# Stepwise changes to a nanobody against Arabidopsis BAG2

The target was BAG family molecular chaperone regulator 2 (BAG2) from Arabidopsis thaliana.

Target sequence: GPGSSSKAISDISFQVERLAGQLSAFDTVIGKGGKVEEKNLENLMEMLMNQLVKLDAISGDGDVKLKKKMQEERLHKYVEALDLLKIKNS

Starting nanobody, numbered sequentially along the chain: QVQLVESGGGLVQAGGTLKLSCAASGSTISSLWMAWYRQAPGKQRELVASISRSGNINYADSVKGRFTISKDNAENTLYLRMNSLKPEDTAVYYCKALEQSGGKANSYWGQGTQVTVSS

This is the structural model for those sequences.
């Protein structure tokens, strides 16, 4: 029901915040000329994409639809940023 | 462009088994995040099972222990084996792929295959 979709969105939002922090940490290391193990970058990509899959399973109107769109946009931007980091790191 | 074609749906009695296939072209399935979704008339579309690029699998609680998702890299095909089918499993089943390419995440959907479970 509606409460279930709202909880699912909140859980995804929490995970997206955690993943954004990890992306920022990698961005800092690589931006300073350091290197991040490729497996860690691949793991982060996997986790971001898993959230997109979970998000796609959520249906609803009004607030749920708006929050879903917001998180989709964020996740797409993070995937783009991470892909650029993988290039810089290689 | 990734193209997905589902097959294997049909009419089956409760307790029966079906195996759905999703043939992919335009990319190798080993590089894709893939999933099965279903939508019954008048209900929300729901995730049934997913398998990540690295092989991590998740199932909806309603199908755990009864359904199995798998990839066959040689056939470039995603499967859903459905055992112990119930009338509540009646739905159109959709294959989805998510591709990461050129810094973008692109979604692709099949057209769906009907599964009808009679009591």
């Amino acid at each position: 029901g509606p409460g279930s979709s709202s909880k699912a969105i909140s859980d995804i939002s929490f995970q997206v915040e955690r993943l954004a922090g990890q992306l920022s940490a990698f961005d800092t290391v690589i931006g300073k000329g350091g290197k991040v193990e490729e497996k860690n970058l691949e793991n982060l990509m996997e986790m971001l994409m898993n959230q997109l899959v979970k998000l796609d399973a959520i249906s609803g109107d009004g607030d749920v639809k708006l929050k879903k769109k917001m998180q989709e946009e964020r996740l797409h931007k993070y995937v783009e940023a991470l892909d650029l980091l993988k290039i810089k790191n290689s | 462009q990734v193209q997905l074609v589902e097959s294997g749906g049909g009419l089956v009695q409760a307790g029966g088994t079906l195996k759905l296939s999703c043939a992919a072209s335009g990319s190798t399935i080993s590089s894709l995040w893939m999933a099965w979704y279903r939508q019954a008339p008048g209900k929300q579309r729901e995730l049934v099972a997913s398998i990540s690029r690295s092989g991590n699998i998740n199932y909806a609680d309603s199908v755990k222990g009864r359904f199995t998702i798998s990839k066959d890299n040689a056939e470039n095909t995603l499967y859903l084996r459905m055992n112990s089918l119930k009338p509540e499993d009646t739905a159109v089943y959709y294959c989805k792929a998510l591709e990461q390419s050129g810094g973008k995440a692109n979604s692709y959907w099949g057209q769906g295959t009907q599964v009808t479970v009679s009591s």

All structures and binding outcomes described here were computed, and none was measured experimentally.

## Step 1: R53K/N56H

The predicted affinity of the R53K/N56H variant came out behind that of the starting nanobody, which remained the working design. Both changes lay in CDR2, one keeping a positive charge and the other exchanging an amide for an imidazole. Neither design could be placed reliably on the target, so contacts offered no explanation.

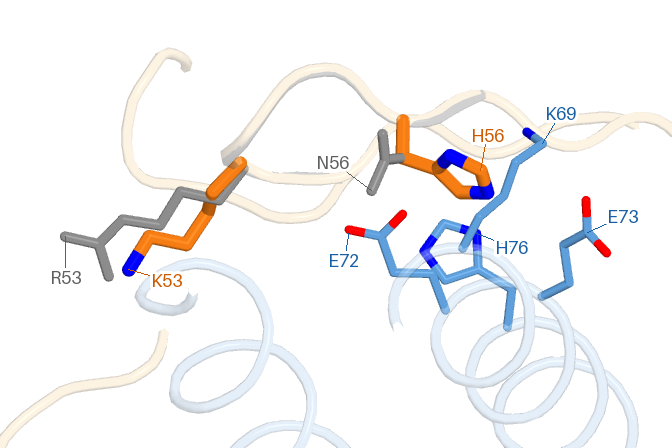
R53K/N56H near target K69, E72, E73 and H76, with the earlier binder laid onto the new pose (old side chains gray, new ones orange, target residues blue). Throughout, dashed lines are the polar contacts of just the one model drawn; the text follows the consensus of the predictions, so the two can differ.

## Step 2: Q100H/G103K

The Q100H/G103K variant was predicted to bind less tightly than the working design and was dropped. It added a ring and a positive charge to CDR3 and removed a flexible glycine. The binding mode was uncertain before and after.

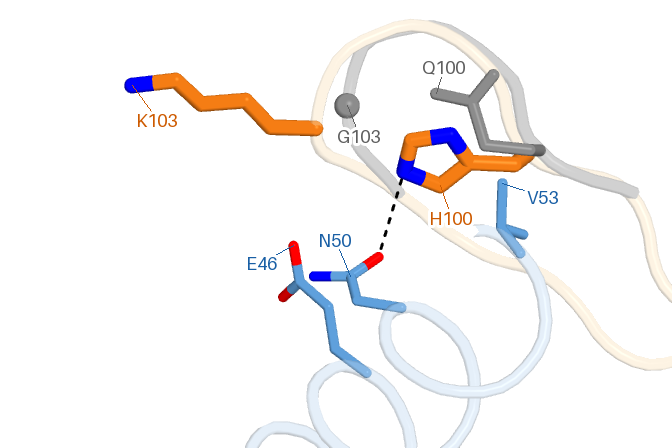
Q100H/G103K near target E46, N50 and V53, with the earlier binder superposed on the new pose.

## Step 3: W33N/A105P

The W33N/A105P variant lost predicted affinity and was set aside. A large CDR1 aromatic became small and polar, while proline restricted the CDR3 backbone. Without a dependable model of either complex, the loss could not be assigned to one change.

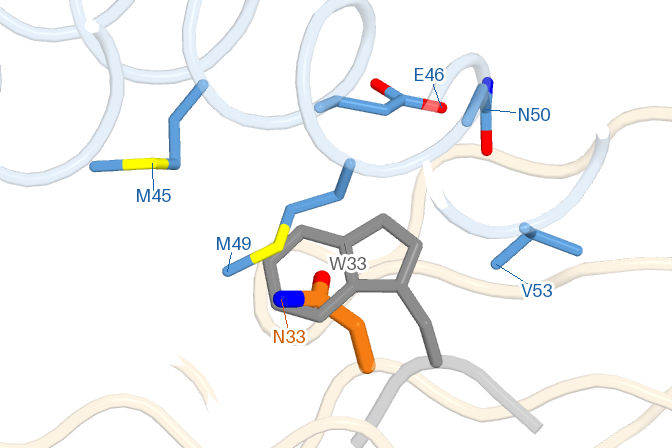
W33N beside target M45, E46, M49, N50 and V53.

## Step 4: S50D/A105S

The computed affinity of the S50D/A105S variant was lower than that of the working design. An acid in CDR2 and a hydroxyl in CDR3 left the nanobody's placement unresolved, and neither was kept.

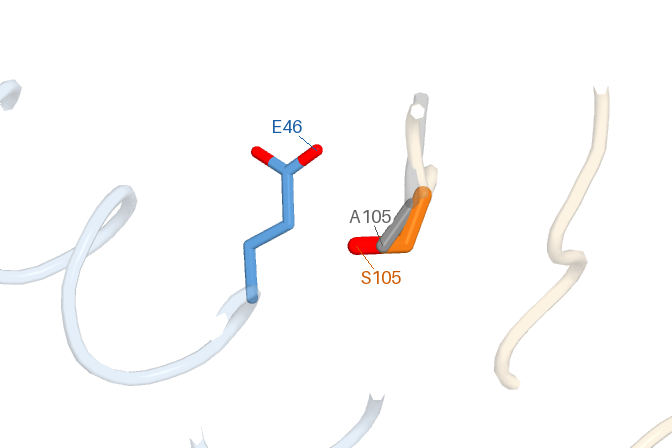
A105S near target E46, with the earlier binder overlaid on the new pose.

## Step 5: E99W

When E99W was introduced, predicted binding declined, and the change was discarded. Exchanging a CDR3 acid for a bulky aromatic added hydrophobic surface, but no well-defined interface emerged from which to interpret the result.

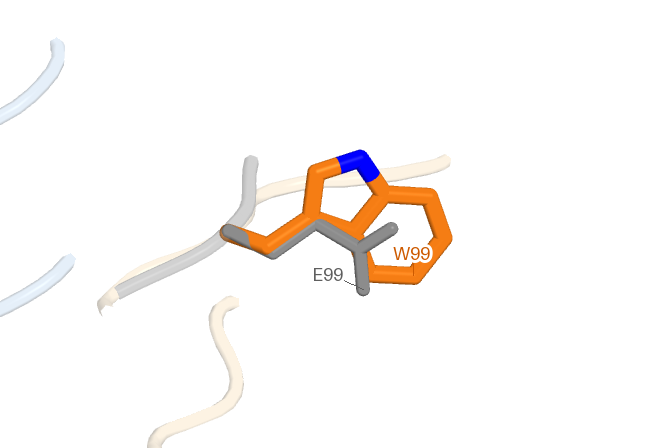
E99W with the earlier binder laid onto the new pose and no target residue near enough to draw.

## Step 6: S52D/G103P

In the model, S52D/G103P appeared to leave the nanobody worse at binding the target. It placed a negative charge in CDR2 and a rigid residue in CDR3. The complex again lacked a trustworthy geometry, and the starting sequence stayed as the working design.

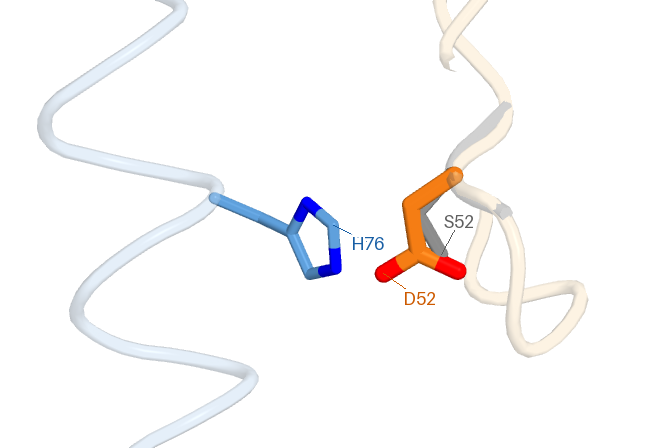
S52D near target H76, with the earlier binder superposed on the new pose.

## Step 7: S54R/S101A

The predicted affinity of the S54R/S101A variant came out far ahead, and it became the working design. For the first time, the nanobody took up a well-defined position. Its R54, in CDR2, hydrogen-bonded to target N43 and lay against both N43 and E46 on a helical surface. Binder A101, in CDR3, made no persistent contact.

Arginine offers reach, several hydrogen-bond donors and a positive charge, all suited to an amide with a glutamate beside it. The contacts therefore suggested S54R as the main contributor, although the two changes were not tested separately.

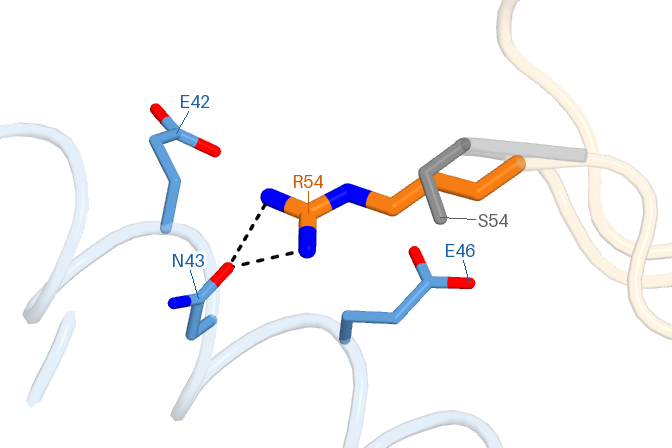
S54R beside target E42, N43 and E46.

## Step 8: R54H/E99V

The R54H/E99V complex was predicted to be far less tight than that of the working design, and the variant was dropped. Binder R54 had engaged target N43 and E46, whereas E99 in CDR3 had only grazed target M49. After the changes, the nanobody could no longer be placed with confidence. Histidine, shorter and mostly neutral, may have been a poor substitute for arginine, though an effect of E99V could not be excluded.

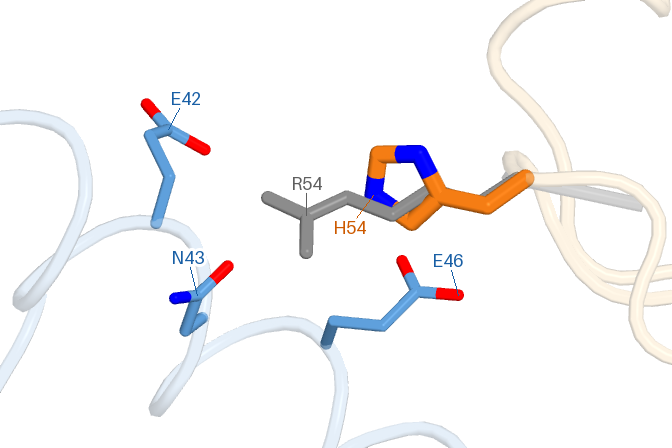
R54H near target E42, N43 and E46, with the variant laid onto the earlier design's pose.

## Step 9: N106D

The N106D variant gained predicted affinity and was carried forward. Neither asparagine nor aspartate at this CDR3 position touched the target consistently, but contacts shifted elsewhere. Binder Y37 came to rest against target A57, and the backbone of binder G103 replaced binder Q100 as a hydrogen-bond partner of target D83. Binder K104 lost its contact with target E80.

The gain belonged to this single change, yet no direct contact explained it. The new charge may have altered how CDR3 sat against the target.

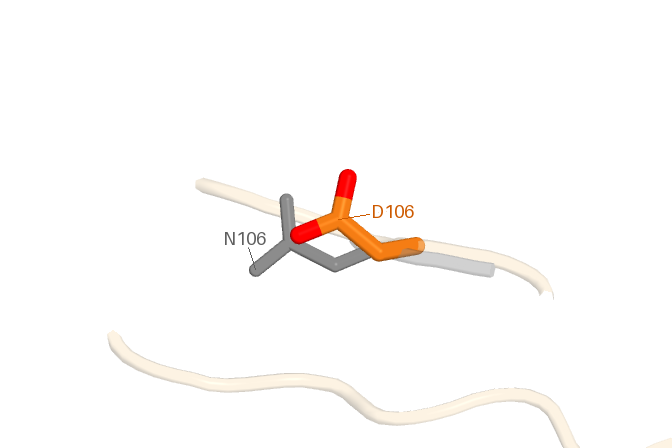
N106D, with no target residue close enough to draw.

## Step 10: R54S/D106S

The computed affinity of the R54S/D106S variant was far lower, so the working design was retained. Binder R54 had formed a hydrogen bond with target N43 and a salt bridge with target E46, while binder D106 had no stable partner. With serine at both positions, the defined binding mode disappeared. A101 was still present in the binder, which supported the inference that arginine had mattered in step 7, but the favorable D106 had also been removed.

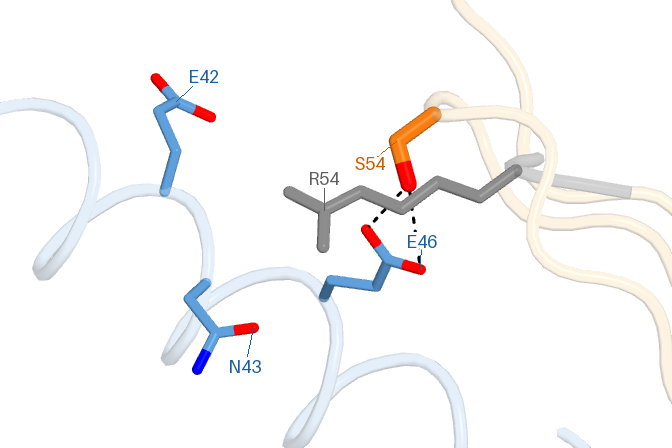
R54S beside target E42, N43 and E46.

## Step 11: W33L/A101V

When W33L/A101V was introduced, predicted binding improved, and both changes were kept. In CDR1, W33 had lain against target E46, M49 and V53 and hydrogen-bonded to target N50. L33 gave up that bond and the E46 contact, fitting against target M49, N50 and V53. Binder position 101 still had no lasting contact.

In the binder framework, Y37 gained contact with target D56, and Q44 formed hydrogen bonds to target S5 and the backbone of target A57. Binder A105 lost contact with target M49. A smaller hydrophobic residue at position 33 may have let the framework settle closer, although a role for V101 remained possible.

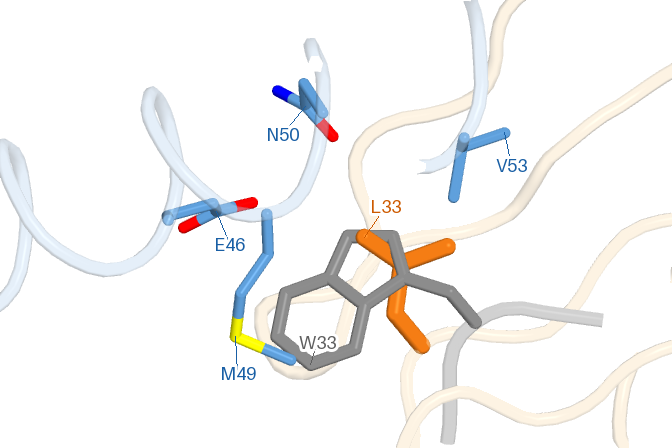
W33L beside target E46, M49, N50 and V53.

## Step 12: G103R/S107T

In the model, G103R/S107T appeared to leave the nanobody far worse at binding, and it was rejected. In CDR3, the G103 backbone had hydrogen-bonded to target D83, and S107 had only brushed target D56. The variant had no reliable placement. Glycine may have allowed a loop shape that other residues disfavor. Lysine and proline at this position had also accompanied losses, although every replacement came with a second change.

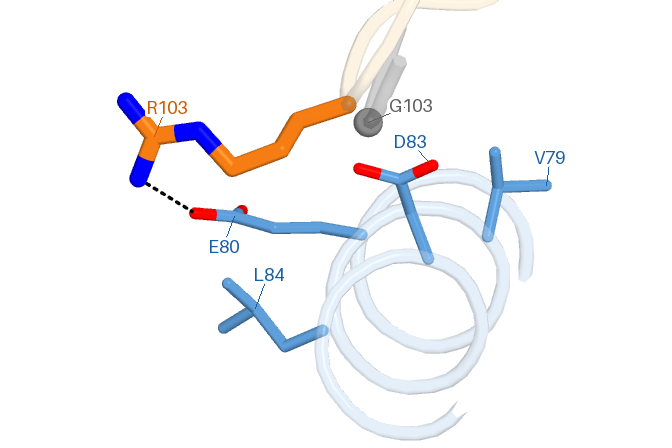
G103R beside target V79, E80, D83 and L84.

## Step 13: I29V/L33F

The predicted affinity of the I29V/L33F variant came out ahead, making it the working design. Of these CDR1 positions, 29 made no consistent target contact with either residue, while F33 kept leucine's partners, target M49, N50 and V53. The backbones of binder R53 and R54 gained hydrogen bonds to target E46, and binder K96 came against target D56. Binder Q44 lost its bond to the backbone of target A57.

Phenylalanine may have filled the largely hydrophobic patch better than leucine without the bulk of tryptophan, helping CDR2 to seat. Its effect was not separated from that of I29V.

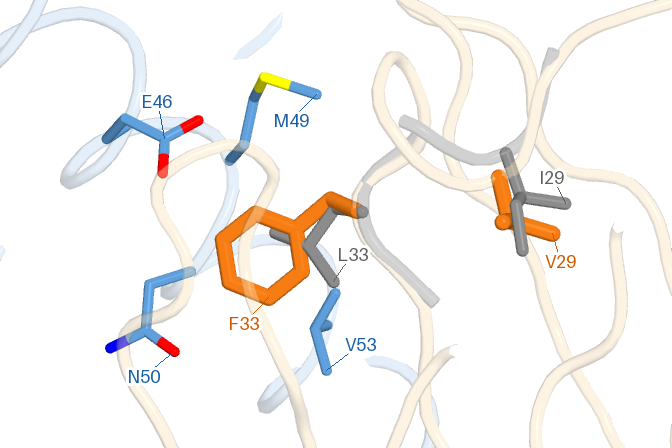
I29V/L33F with target E46, M49, N50 and V53.

## Step 14: S52N/R53K

The S52N/R53K variant was predicted to bind less tightly than the working design and was not kept. Both CDR2 residues had engaged target E46, S52 through a hydrogen bond and R53 through a salt bridge and a backbone hydrogen bond. Binder R53 had also touched target M49. The replacements merely rested against E46. Binder R54 lost its backbone bond to the same glutamate, and binder Q44 lost a bond to target S59. Conserving the positive charge thus seemed insufficient to preserve this polar network.

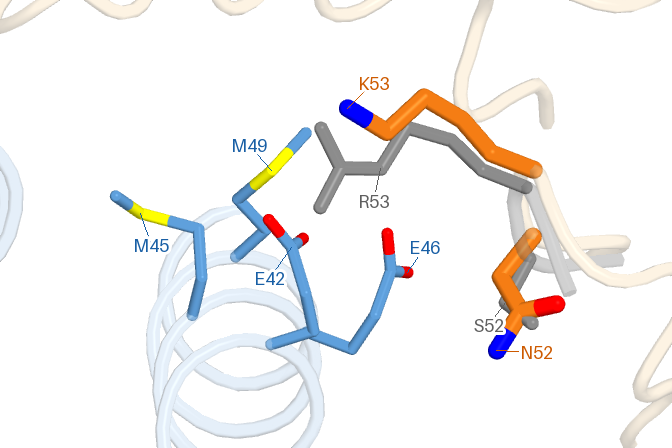
S52N/R53K beside target E42, M45, E46 and M49.

## Step 15: F33Y/R54H

The F33Y/R54H variant lost a great deal of predicted affinity and was discarded. Binder Y33 touched target E46 and M49, giving up phenylalanine's contacts with N50 and V53. Binder H54 still lay against target E46 but hydrogen-bonded to target E42 instead of N43 and E46. Binder R53 also lost its salt bridge, backbone bond and packing with E46.

New contacts from binder N56 to target E46 and from binder A105 to target M49 apparently did not compensate. The added hydroxyl, the loss of arginine, or both could have displaced CDR2.

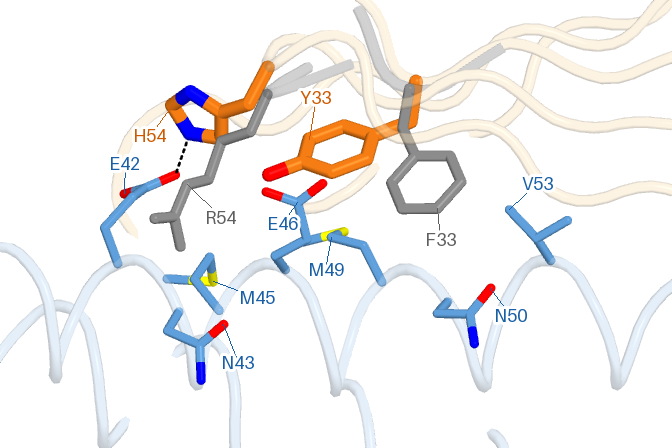
F33Y/R54H with target E42, N43, M45, E46, M49, N50 and V53.

## Step 16: R54Y/Q100Y

The computed affinity of the R54Y/Q100Y variant was far lower, and the working design stood. Like histidine, binder Y54 bonded to target E42 and lacked arginine's hydrogen bonds to target N43 and E46. In CDR3, Y100 kept glutamine's contacts with target M45 and M49, reached target V79 and D83, and hydrogen-bonded to the latter. Binder G103 lost its backbone bond to D83, while binder F33 gained contact with target E46.

The broader reach of Y100 did not rescue the variant. Losing R54 was a plausible cause, since every variant that removed it fared far worse, though none removed it alone.

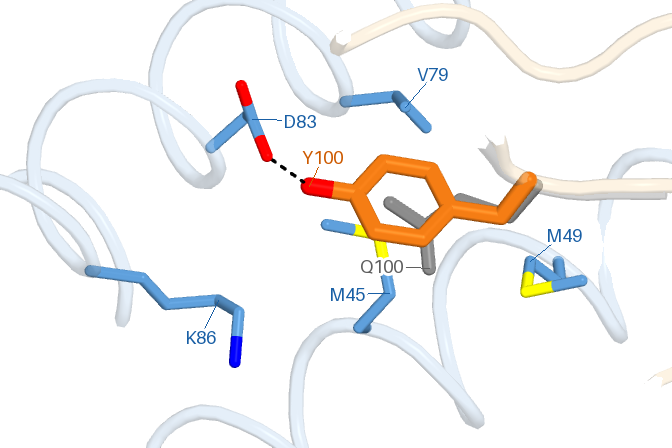
Q100Y beside target M45, M49, V79, D83 and K86.

## The combined changes: I29V/W33F/S54R/S101V/N106D

The best design overall came from step 13. It had a confidently modelled interface and was predicted to bind far better than the starting nanobody.

Final sequence: QVQLVESGGGLVQAGGTLKLSCAASGSTVSSLFMAWYRQAPGKQRELVASISRRGNINYADSVKGRFTISKDNAENTLYLRMNSLKPEDTAVYYCKALEQVGGKADSYWGQGTQVTVSS

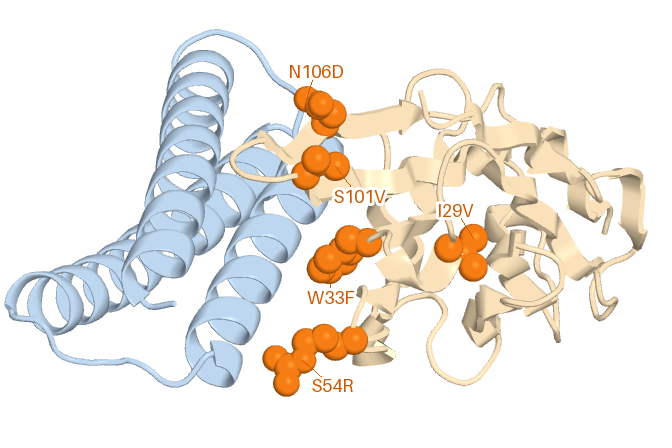
The whole final complex, with the target pale blue, the binder pale orange and the I29V/W33F/S54R/S101V/N106D side chains as orange spheres.

The predictions favored a binder that surrounded target E46 with hydrogen-bond donors and positive charge: a small hydroxyl at binder position 52 and arginines at 53 and 54, the last also reaching target N43. The neighboring hydrophobic surface suited phenylalanine at binder position 33, against target M49, N50 and V53. Binder L98 covered target M49 and L52, and binder Q100 lay against target M45 and M49.

Further along, binder K96 formed a salt bridge with target D56, which framework residues Y37, R45 and W109 also contacted. Binder L47 met target V53 and K54, and binder Q44 bonded to target S5 and S59, although these positions were never varied. In CDR3, the predictions favored glycine at 103, whose backbone bonded to target D83, and aspartate at 106, which seemed to act indirectly.

On the evidence of paired changes, the predictions argued against replacing binder R54 or G103, exchanging S52 and R53 even for similar residues, or putting a polar group such as tyrosine's hydroxyl at position 33. They favored keeping the network around target N43 and E46 intact over adding contacts elsewhere.